Client: The target is a helix-turn-helix-domain containing protein of the AraC type, from Bacteria.
Target sequence: MSASSFHKHFRAVTSLSPLQFQKQLRLIEARRLMLAAGNTASSAAFAVGYESVPQFTREYRRMFGLPPARDMEAAKEKVRAAA
Starting binder, the first baseline: MSEEDDEIVPLKFELKDKSGESVKVTVRLKRSKAKDPDVLIKIFSFIIMLENKLSETDDPEMRKALKAFLRSPRNQEQFRKFIKDDDIEIEVED

Folding the sequences together gives this model.
Amino acid sequence: MSASSFHKHFRAVTSLSPLQFQKQLRLIEARRLMLAAGNTASSAAFAVGYESVPQFTREYRRMFGLPPARDMEAAKEKVRAAA
Amino acid sequence: MSEEDDEIVPLKFELKDKSGESVKVTVRLKRSKAKDPDVLIKIFSFIIMLENKLSETDDPEMRKALKAFLRSPRNQEQFRKFIKDDDIEIEVED
């Protein structure tokens, strides 16, 4: 295992820890608030305990692959394309 | 609540790593919960998170780590509290 591969493996494994899982559930709840309750990214961020919308946006993108606004737009596009 | 709504039903997912190898996950829950949009959003968001982490690598140790994470009684209890459903279970194929 190369040093680079070790660091990737270590980060991947530690990001699945129970402590990290608790933090990740906050981001899932924020996603639910935006999809189901119509919250803005800002209101969802504060509702789940973020003090900084830029920090929320970075962590959301890391977890879901898109920033909040793009993720909501992509969800709407999938509904239109399916119709 | 009808007897059909108390029936446990499976939601099946196949999560792929970078090389196309997969982890097969089954979420079992009451039919009434499987009809709840809030519950489904949480489950699908959880699956998206897992697949994003898995897809970053082709290391078989990551698949093993993911399976251990999903089988962890503490993690399953955390998920049940998050969904607010004591009957939800996560199963992973070997």
Every structure and every outcome discussed here is computed; nothing has been measured. Take the first mutant: Pro37→Leu, Phe46→Leu and Ile48→Asp on the binder's helix 2, with Met62→Phe on helix 3. Does this set compromise recognition of the target?

Consultant: No, recognition is predicted to improve, so all four swaps enter the baseline. Ile48 only grazes the target's Arg31 and Phe64, whereas Asp48 forms salt bridges with Arg31 and Lys78. Opposite charges probably suit that spot, though the four swaps can't be separated. Phe62 keeps Met62's contacts with target Ala12 and Leu16. Leu46 still meets Phe21 but gives up Ile28, and Leu37 lies lightly against Ala36 and Val79, where Pro37 has no steady contact.

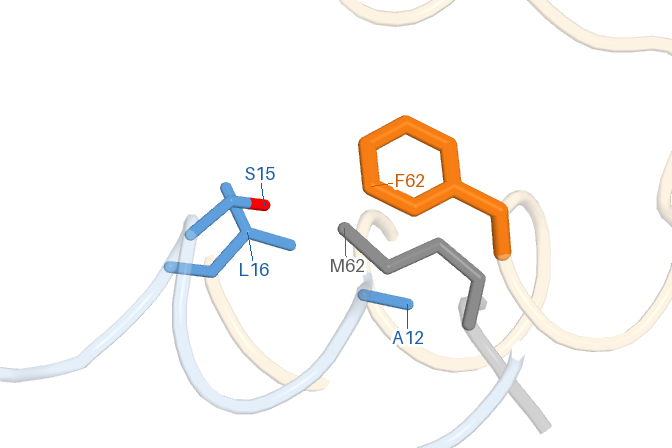
Met62→Phe in close-up, old side chain gray and new one orange, with target residues Ala12, Ser15 and Leu16 in blue. Throughout, dashed lines are the polar contacts of just the one model drawn; the text counts only contacts that most of the models share.

Client: Next, Ser45→Ala on helix 2, Leu66→Met on helix 3 and Phe82→Trp on helix 4. If this mutant were made, would it lose its grip on the target?

Consultant: Yes, its grip is predicted to loosen, and by a large margin; the baseline stays. The model finds no dependable placement for this mutant, so there are no new contacts to read. In the baseline, Ser45 touches target Ile28 and Phe64 and hydrogen-bonds to Arg31, Leu66 lies lightly on Leu16, and Phe82 covers Leu25, Ile28 and Glu29. Alanine's side chain cannot make that hydrogen bond, which may contribute, but the larger Trp82 is an equally open suspect.

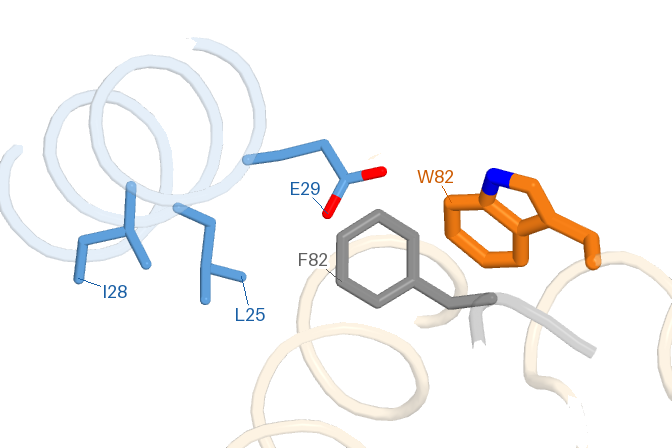
Phe82→Trp in close-up, with target residues Leu25, Ile28 and Glu29.

Client: Now Asp38→His on helix 2, Ala65→Gly on helix 3 and Phe79→Leu on helix 4. Where does that mutant land relative to the baseline?

Consultant: Far below it, by prediction, so none of the swaps is kept. Asp38 holds the target's Arg32 through a salt bridge; His38 still touches Arg32, but with a hydrogen bond instead. Losing the negative charge is a plausible part of the cost. Leu79 keeps Phe21 and drops Leu25, while Gly65 touches Leu16 as lightly as Ala65 does. Elsewhere, Phe62 loses Leu16 and Asn75 loses Phe21, though Leu46 picks up Ile28.

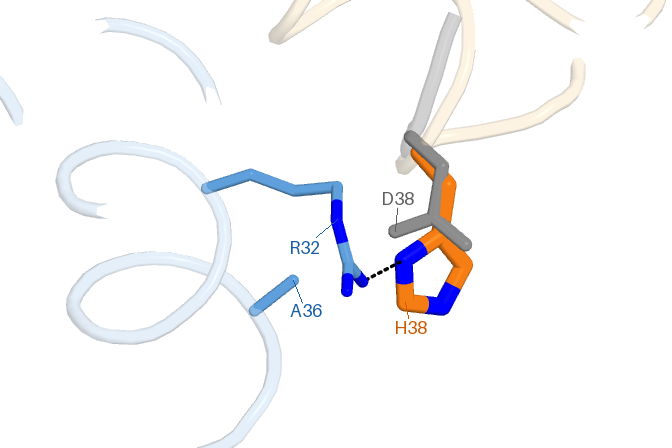
Asp38→His in close-up, with target residues Arg32 and Ala36.

Client: Consider Ser45→Thr and Met49→Gln on helix 2, with Phe69→Leu on helix 3. Does this compromise recognition?

Consultant: Yes, the prediction is that recognition is badly compromised, and the baseline holds. Again the mutant has no trustworthy modelled position. What is at stake is Ser45's contact with target Ile28, Phe64 and Arg31, Met49's with Gln24 and Met63, and Phe69's with Leu16 and Phe21. Gln49 would put a polar group where a greasy side chain meets Met63, which may hurt, but the three swaps can't be told apart.

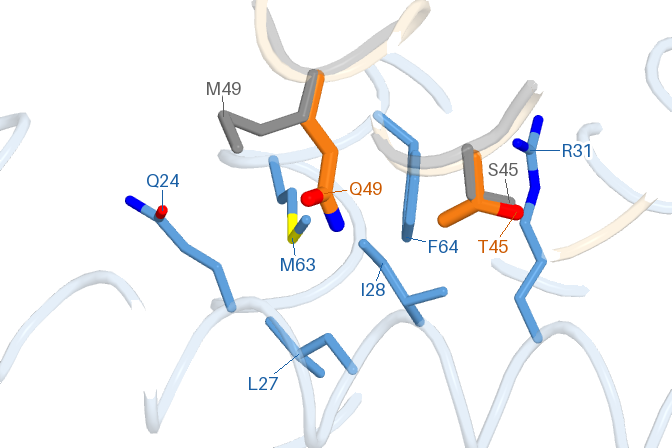
Ser45→Thr and Met49→Gln laid onto the earlier design's pose, with target residues Gln24, Leu27, Ile28, Arg31, Met63 and Phe64.

Client: And Asp38→Thr on helix 2 with Phe62→Tyr and Phe69→Tyr on helix 3? Would that mutant lose its grip?

Consultant: Yes, its grip is expected to loosen greatly, so the baseline is unchanged. The model cannot settle on a binding position. Asp38 has its salt bridge to the target's Arg32, Phe62 rests on Ala12 and Leu16, and Phe69 on Leu16 and Phe21. Threonine carries no charge, so it cannot replace the salt bridge; that is one likely factor. Whether the two added tyrosine hydroxyls also do harm isn't isolated.

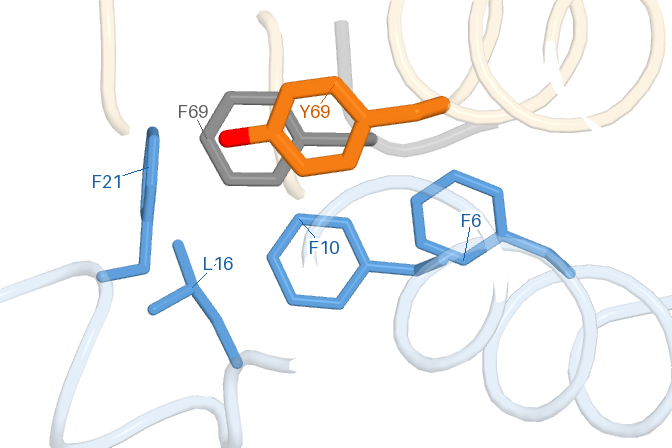
Phe69→Tyr in close-up, with target residues Phe6, Phe10, Leu16 and Phe21.

Client: Then Leu40→Lys and Asn52→Tyr on helix 2, and Leu66→Val on helix 3. Where does it land?

Consultant: Above the baseline, according to the predictions, and all three swaps are carried forward. Asn52 hydrogen-bonds to the target's backbone at Arg62 and Met63; Tyr52 gives that up and lies against Phe64 and Gly65 instead. An aromatic ring next to Phe64 is a reasonable exchange, though the gain belongs to the set. Lys40 lightly touches Ala83, where Leu40 has no steady contact, and Val66 grazes Leu16 just as Leu66 does. Asp59 also gains a hydrogen bond to His9, while Phe79 loses Phe21.

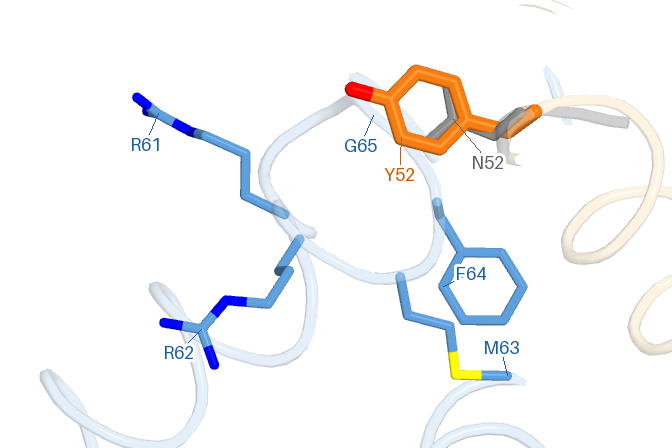
Asn52→Tyr in close-up, with target residues Arg61, Arg62, Met63, Phe64 and Gly65.

Client: From that new baseline, try Leu37→Lys, Tyr52→Phe and Glu56→Gly, all on helix 2. Is recognition compromised?

Consultant: No, recognition is predicted to be about the same, and the baseline stays as it was. Phe52 keeps Tyr52's contacts with the target's Phe64 and Gly65, so the hydroxyl seems to matter little. Lys37 still lies against Ala36, as Leu37 does. Gly56 drops Glu56's faint touch on Lys8 at no visible cost, and Phe79 regains Phe21.

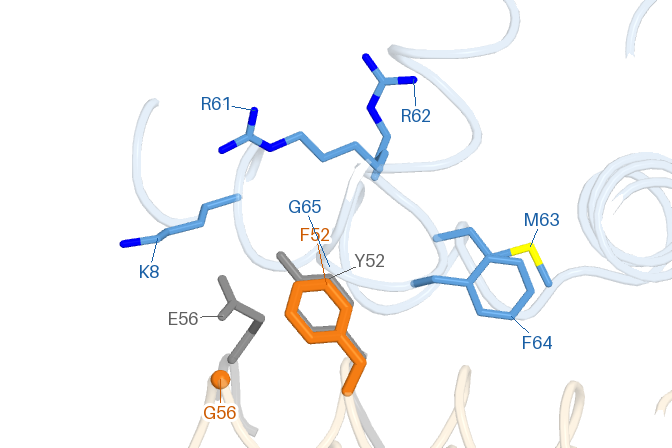
Tyr52→Phe and Glu56→Gly in close-up, with target residues Lys8, Arg61, Arg62, Met63, Phe64 and Gly65.

Client: What of Asp48→Leu and Glu56→Asp on helix 2, with Phe82→Tyr on helix 4? Would this one lose its grip?

Consultant: Yes, a much looser grip is predicted, and the baseline remains. No reliable modelled complex comes out. Asp48 has salt bridges to the target's Arg31 and Lys78 that uncharged Leu48 cannot form, a probable contributor. Phe82, which covers Leu25, Ile28 and Glu29, changes at the same time, so blame is shared. Glu56 only brushes Lys8.

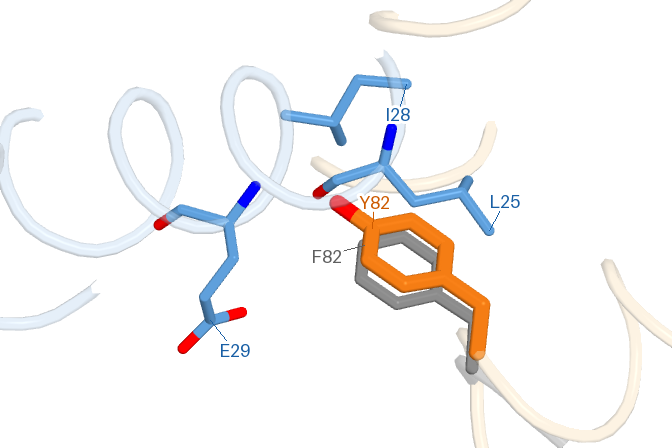
Phe82→Tyr laid onto the earlier design's pose, with target residues Leu25, Ile28 and Glu29.

Client: Next, Lys40→Val and Ser45→Asp on helix 2, plus Ala65→Met on helix 3. Where does this mutant land?

Consultant: Far below the baseline, the model predicts; nothing is kept. Its placement on the target is unreliable too. Ser45 sits among the target's Ile28, Arg31 and Phe64, with a hydrogen bond to Arg31, while Lys40 and Ala65 make only faint contacts, with Ala83 and Leu16. A negative Asp45 near Arg31 might look attractive on charge alone, so the contacts don't explain this result.

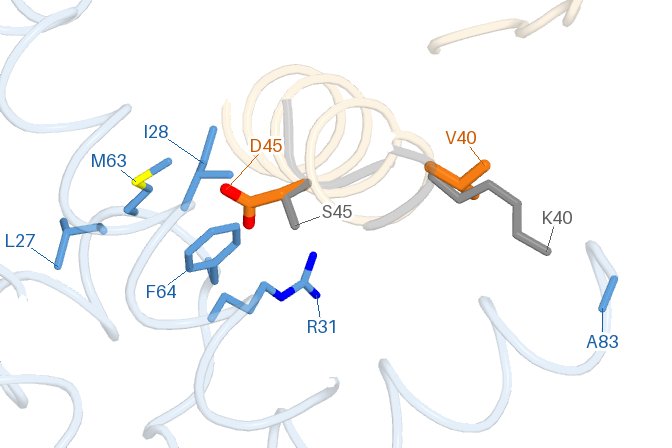
Lys40→Val and Ser45→Asp laid onto the earlier design's pose, with target residues Leu27, Ile28, Arg31, Met63, Phe64 and Ala83.

Client: How about Ile41→Glu and Asp48→Pro on helix 2, with Phe62→Tyr and Phe69→Leu on helix 3? Does that compromise recognition?

Consultant: Yes, severely, by prediction, and the baseline is untouched. The model gives no position worth reading. Ile41 touches the target's Arg32, Leu35 and Ala36; Asp48 pairs with Arg31 and Lys78; Phe62 meets Ala12, Val13 and Leu16; Phe69 meets Leu16 and Phe21. Proline fits poorly inside a helix and has no charge to offer, so Pro48 is a likely problem, but four swaps at contact positions leave the blame open.

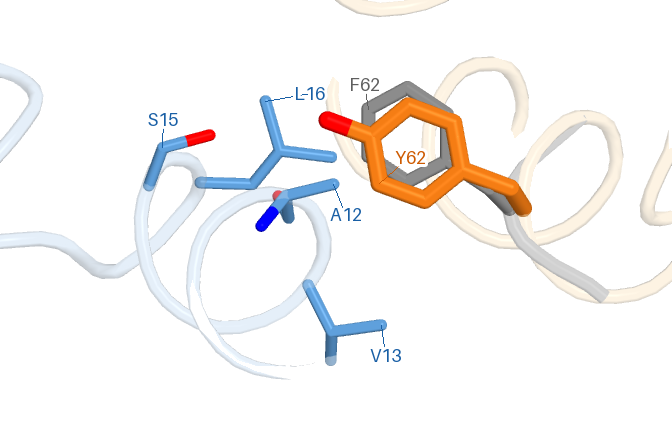
Phe62→Tyr laid onto the earlier design's pose, with target residues Ala12, Val13, Ser15 and Leu16.

Client: Now Glu51→Asp on helix 2, with Arg74→Tyr and Gln78→Ile on helix 4. If made, would this mutant lose its grip?

Consultant: No, its grip is predicted to stay about the same, and the baseline is retained. Tyr74 rests more firmly on the target's Pro18 than Arg74 does. Ile78 keeps Phe21 but trades Leu25 for Gln22, and Phe79 makes the opposite kind of trade, gaining Phe21 and losing Leu25. Asp51 drops a faint touch on Lys78, and Lys53 no longer rests on Ser15. These small gains and losses may simply balance.

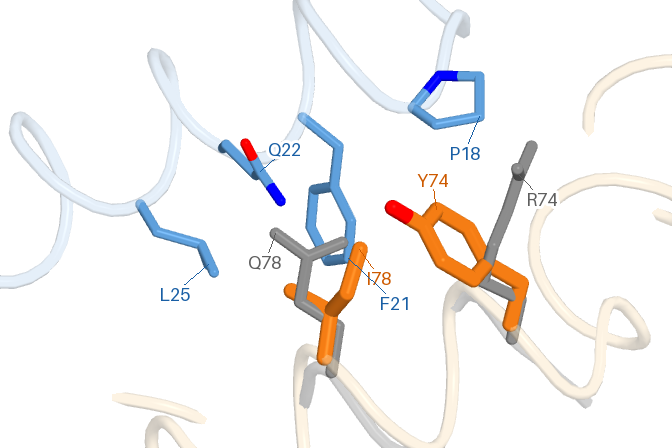
Arg74→Tyr and Gln78→Ile in close-up, with target residues Pro18, Phe21, Gln22 and Leu25.

Client: Take Asp48→Asn and Glu56→Arg on helix 2, Phe62→Tyr on helix 3 and Phe82→Met on helix 4. Where does it land?

Consultant: Far below the baseline, in the predictions, so it is set aside. Here the new contacts can be read. Asn48 keeps a hydrogen bond to the target's Arg31, but the salt bridges to Arg31 and Lys78 are gone, as expected when the charge is removed. Tyr62 loses Val13, Met82 loses Glu29, and Arg56 has no steady contact. Phe44 also comes away from Val79 and Ala82. No single swap can be singled out.

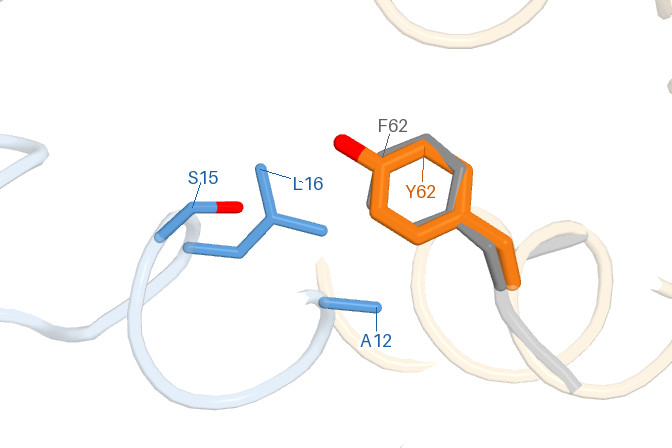
Phe62→Tyr, with the old binder laid onto the new pose, and target residues Ala12, Ser15 and Leu16.

Client: Then Leu46→Gln on helix 2, Asp59→Asn in a loop and Phe69→Gly on helix 3. Is recognition compromised?

Consultant: Yes, heavily, as modelled, and the baseline stands. The binder has no dependable position. Leu46 and Phe69 both rest on the target's Phe21, and Phe69 also reaches Leu16; Asp59 hydrogen-bonds to His9. Gly69 has no side chain to cover those greasy residues, which probably matters, though polar Gln46 could matter as well.

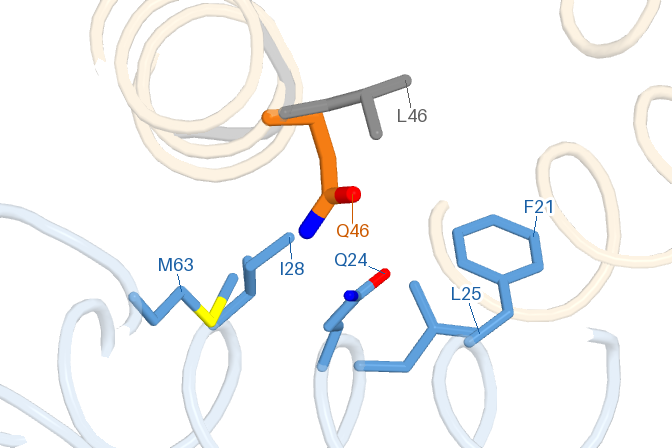
Leu46→Gln laid onto the earlier design's pose, with target residues Phe21, Gln24, Leu25, Ile28 and Met63.

Client: Consider Phe69→Tyr on helix 3, with Gln78→Asn and Phe79→Ile on helix 4. Would it lose its grip?

Consultant: Yes, and by a wide margin, the predictions say; the baseline stays. Yet Tyr69 keeps the target's Leu16 and Phe21 and even adds a hydrogen bond to Gln24. Asn78 loses Leu25, and Ile79 swaps Leu25 for Phe21. Elsewhere Lys53 leaves Ser15, Phe62 leaves Val13 and Asn75 leaves Phe21, while Ile41 gains Val79 and Phe44 gains Lys78. Contacts this mixed don't account for so large a drop.

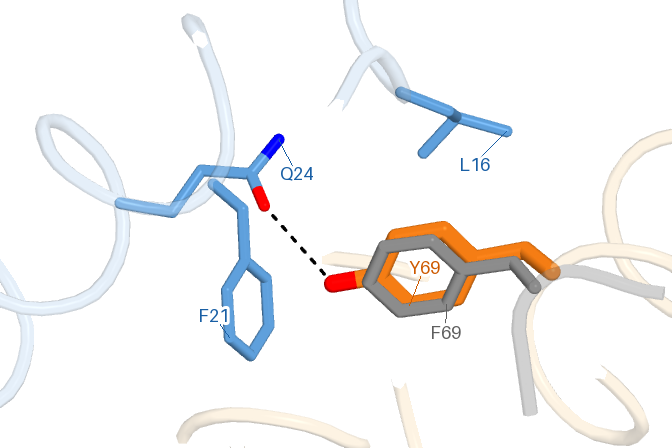
Phe69→Tyr in close-up, with target residues Leu16, Phe21 and Gln24.

Client: Next, Asp38→Ile and Lys53→Asn on helix 2, Phe62→Leu on helix 3 and Asn75→Tyr on helix 4. Where does this mutant land?

Consultant: Far below the baseline again, by prediction, with nothing carried over. Ile38 still touches the target's Arg32 but cannot form a salt bridge. Asn53 gives up Lys53's hydrogen bond to Ser15 for a faint touch on Met63. Leu62 holds only Ala12, losing Val13 and Leu16, perhaps because it is smaller than Phe. Tyr75 keeps Phe21. The cost can't be divided among the swaps.

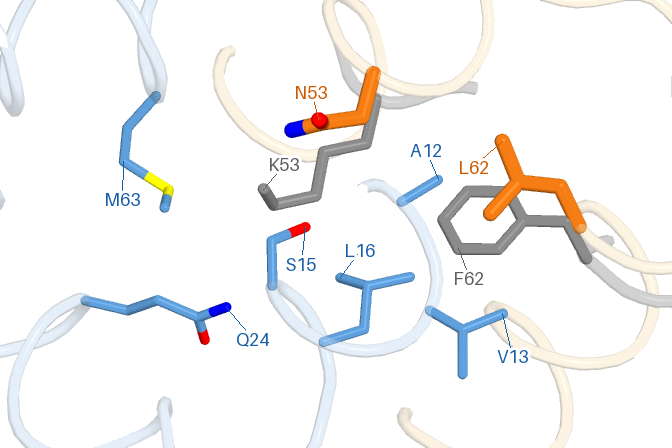
Lys53→Asn and Phe62→Leu in close-up, with target residues Ala12, Val13, Ser15, Leu16, Gln24 and Met63.

Client: What about Ser45→Ala on helix 2, Asp59→Glu in the loop and Val66→Pro on helix 3? Does this compromise recognition?

Consultant: Yes, very much so, according to the model, and the baseline doesn't move. No credible placement emerges. The swaps put at risk Ser45's hydrogen bond to the target's Arg31, Asp59's to His9, and Val66's light touch on Leu16. Proline tends to disrupt a helix, so Pro66 may do more damage than its small contact suggests, but Ala45 is not cleared.

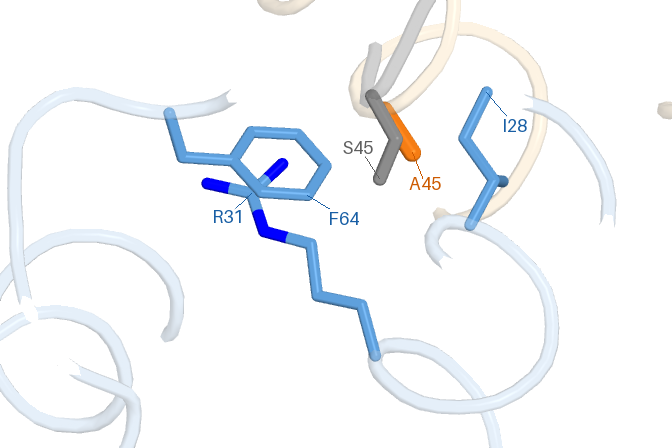
Ser45→Ala laid onto the earlier design's pose, with target residues Ile28, Arg31 and Phe64.

Client: And Phe44→Ile and Tyr52→Asn on helix 2, with Ile88→Leu in a loop? If made, would this mutant lose its grip?

Consultant: No, its grip is predicted to tighten, and all three swaps join the baseline. Ile44 keeps the target's Val79 and Ala82 and adds Lys78, so a smaller greasy side chain seems to fit there. Asn52 restores the hydrogen bonds to the backbone of Arg62 and Met63, giving up Tyr52's contacts with Phe64 and Gly65. Residue 88 has no steady contact before or after. Ile41 also gains Val79 and Asp48 gains contact with Lys78, while Ser45 and Phe62 each lose a little.

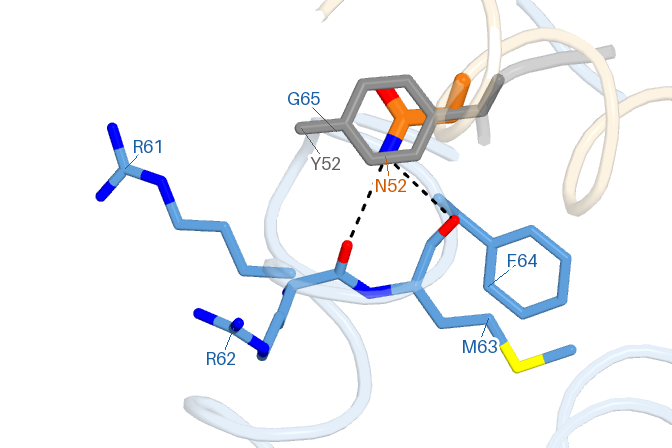
Tyr52→Asn in close-up, with target residues Arg61, Arg62, Met63, Phe64 and Gly65.

Client: Which design is the overall best, and what does this target want from a binder?

Consultant: This last mutant is the best, and it is predicted to be far better than the starting design.
Final sequence: MSEEDDEIVPLKFELKDKSGESVKVTVRLKRSKAKDLDVKIKIISLIDMLENKLSETDDPEFRKAVKAFLRSPRNQEQFRKFIKDDDLEIEVED

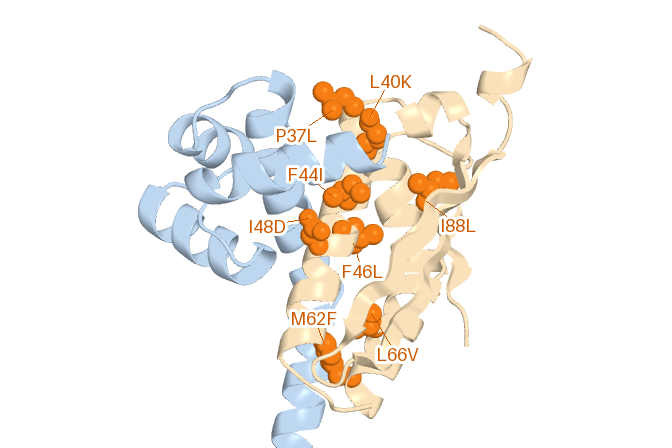
The whole final complex, target pale blue and binder pale orange, with side chains that differ from the start as orange spheres.

Consultant: The predictions favor negative charge facing the target's basic residues: Asp38 at Arg32, and Asp48 at Arg31 and Lys78. Every mutant that removes either charge falls far behind, though always alongside other swaps. They also favor small, polar Ser45 beside Arg31; Ala, Thr and Asp all appear only in mutants that fail badly.

Greasy side chains suit the rest of the core: Ile41 by Leu35 and Ala36, Ile44 by Val79 and Ala82, Leu46 on Phe21, and Met49 by Met63. Phe62 and Phe69 cover Leu16, and Phe82 covers Leu25 and Ile28. Keep those three as Phe: every replacement tried from there sits in a much weaker mutant, even Tyr, though none is tested alone.

Some positions look forgiving. Position 52 works as Asn, which grips the target's backbone, or as an aromatic residue. Position 37 takes Leu or Lys, 74 takes Arg or Tyr, and 78 takes Gln or Ile. What to avoid, with the same caution about combined swaps, is losing the charge at 38 or 48, trimming the Phe residues, or putting proline into the middle of a binding helix.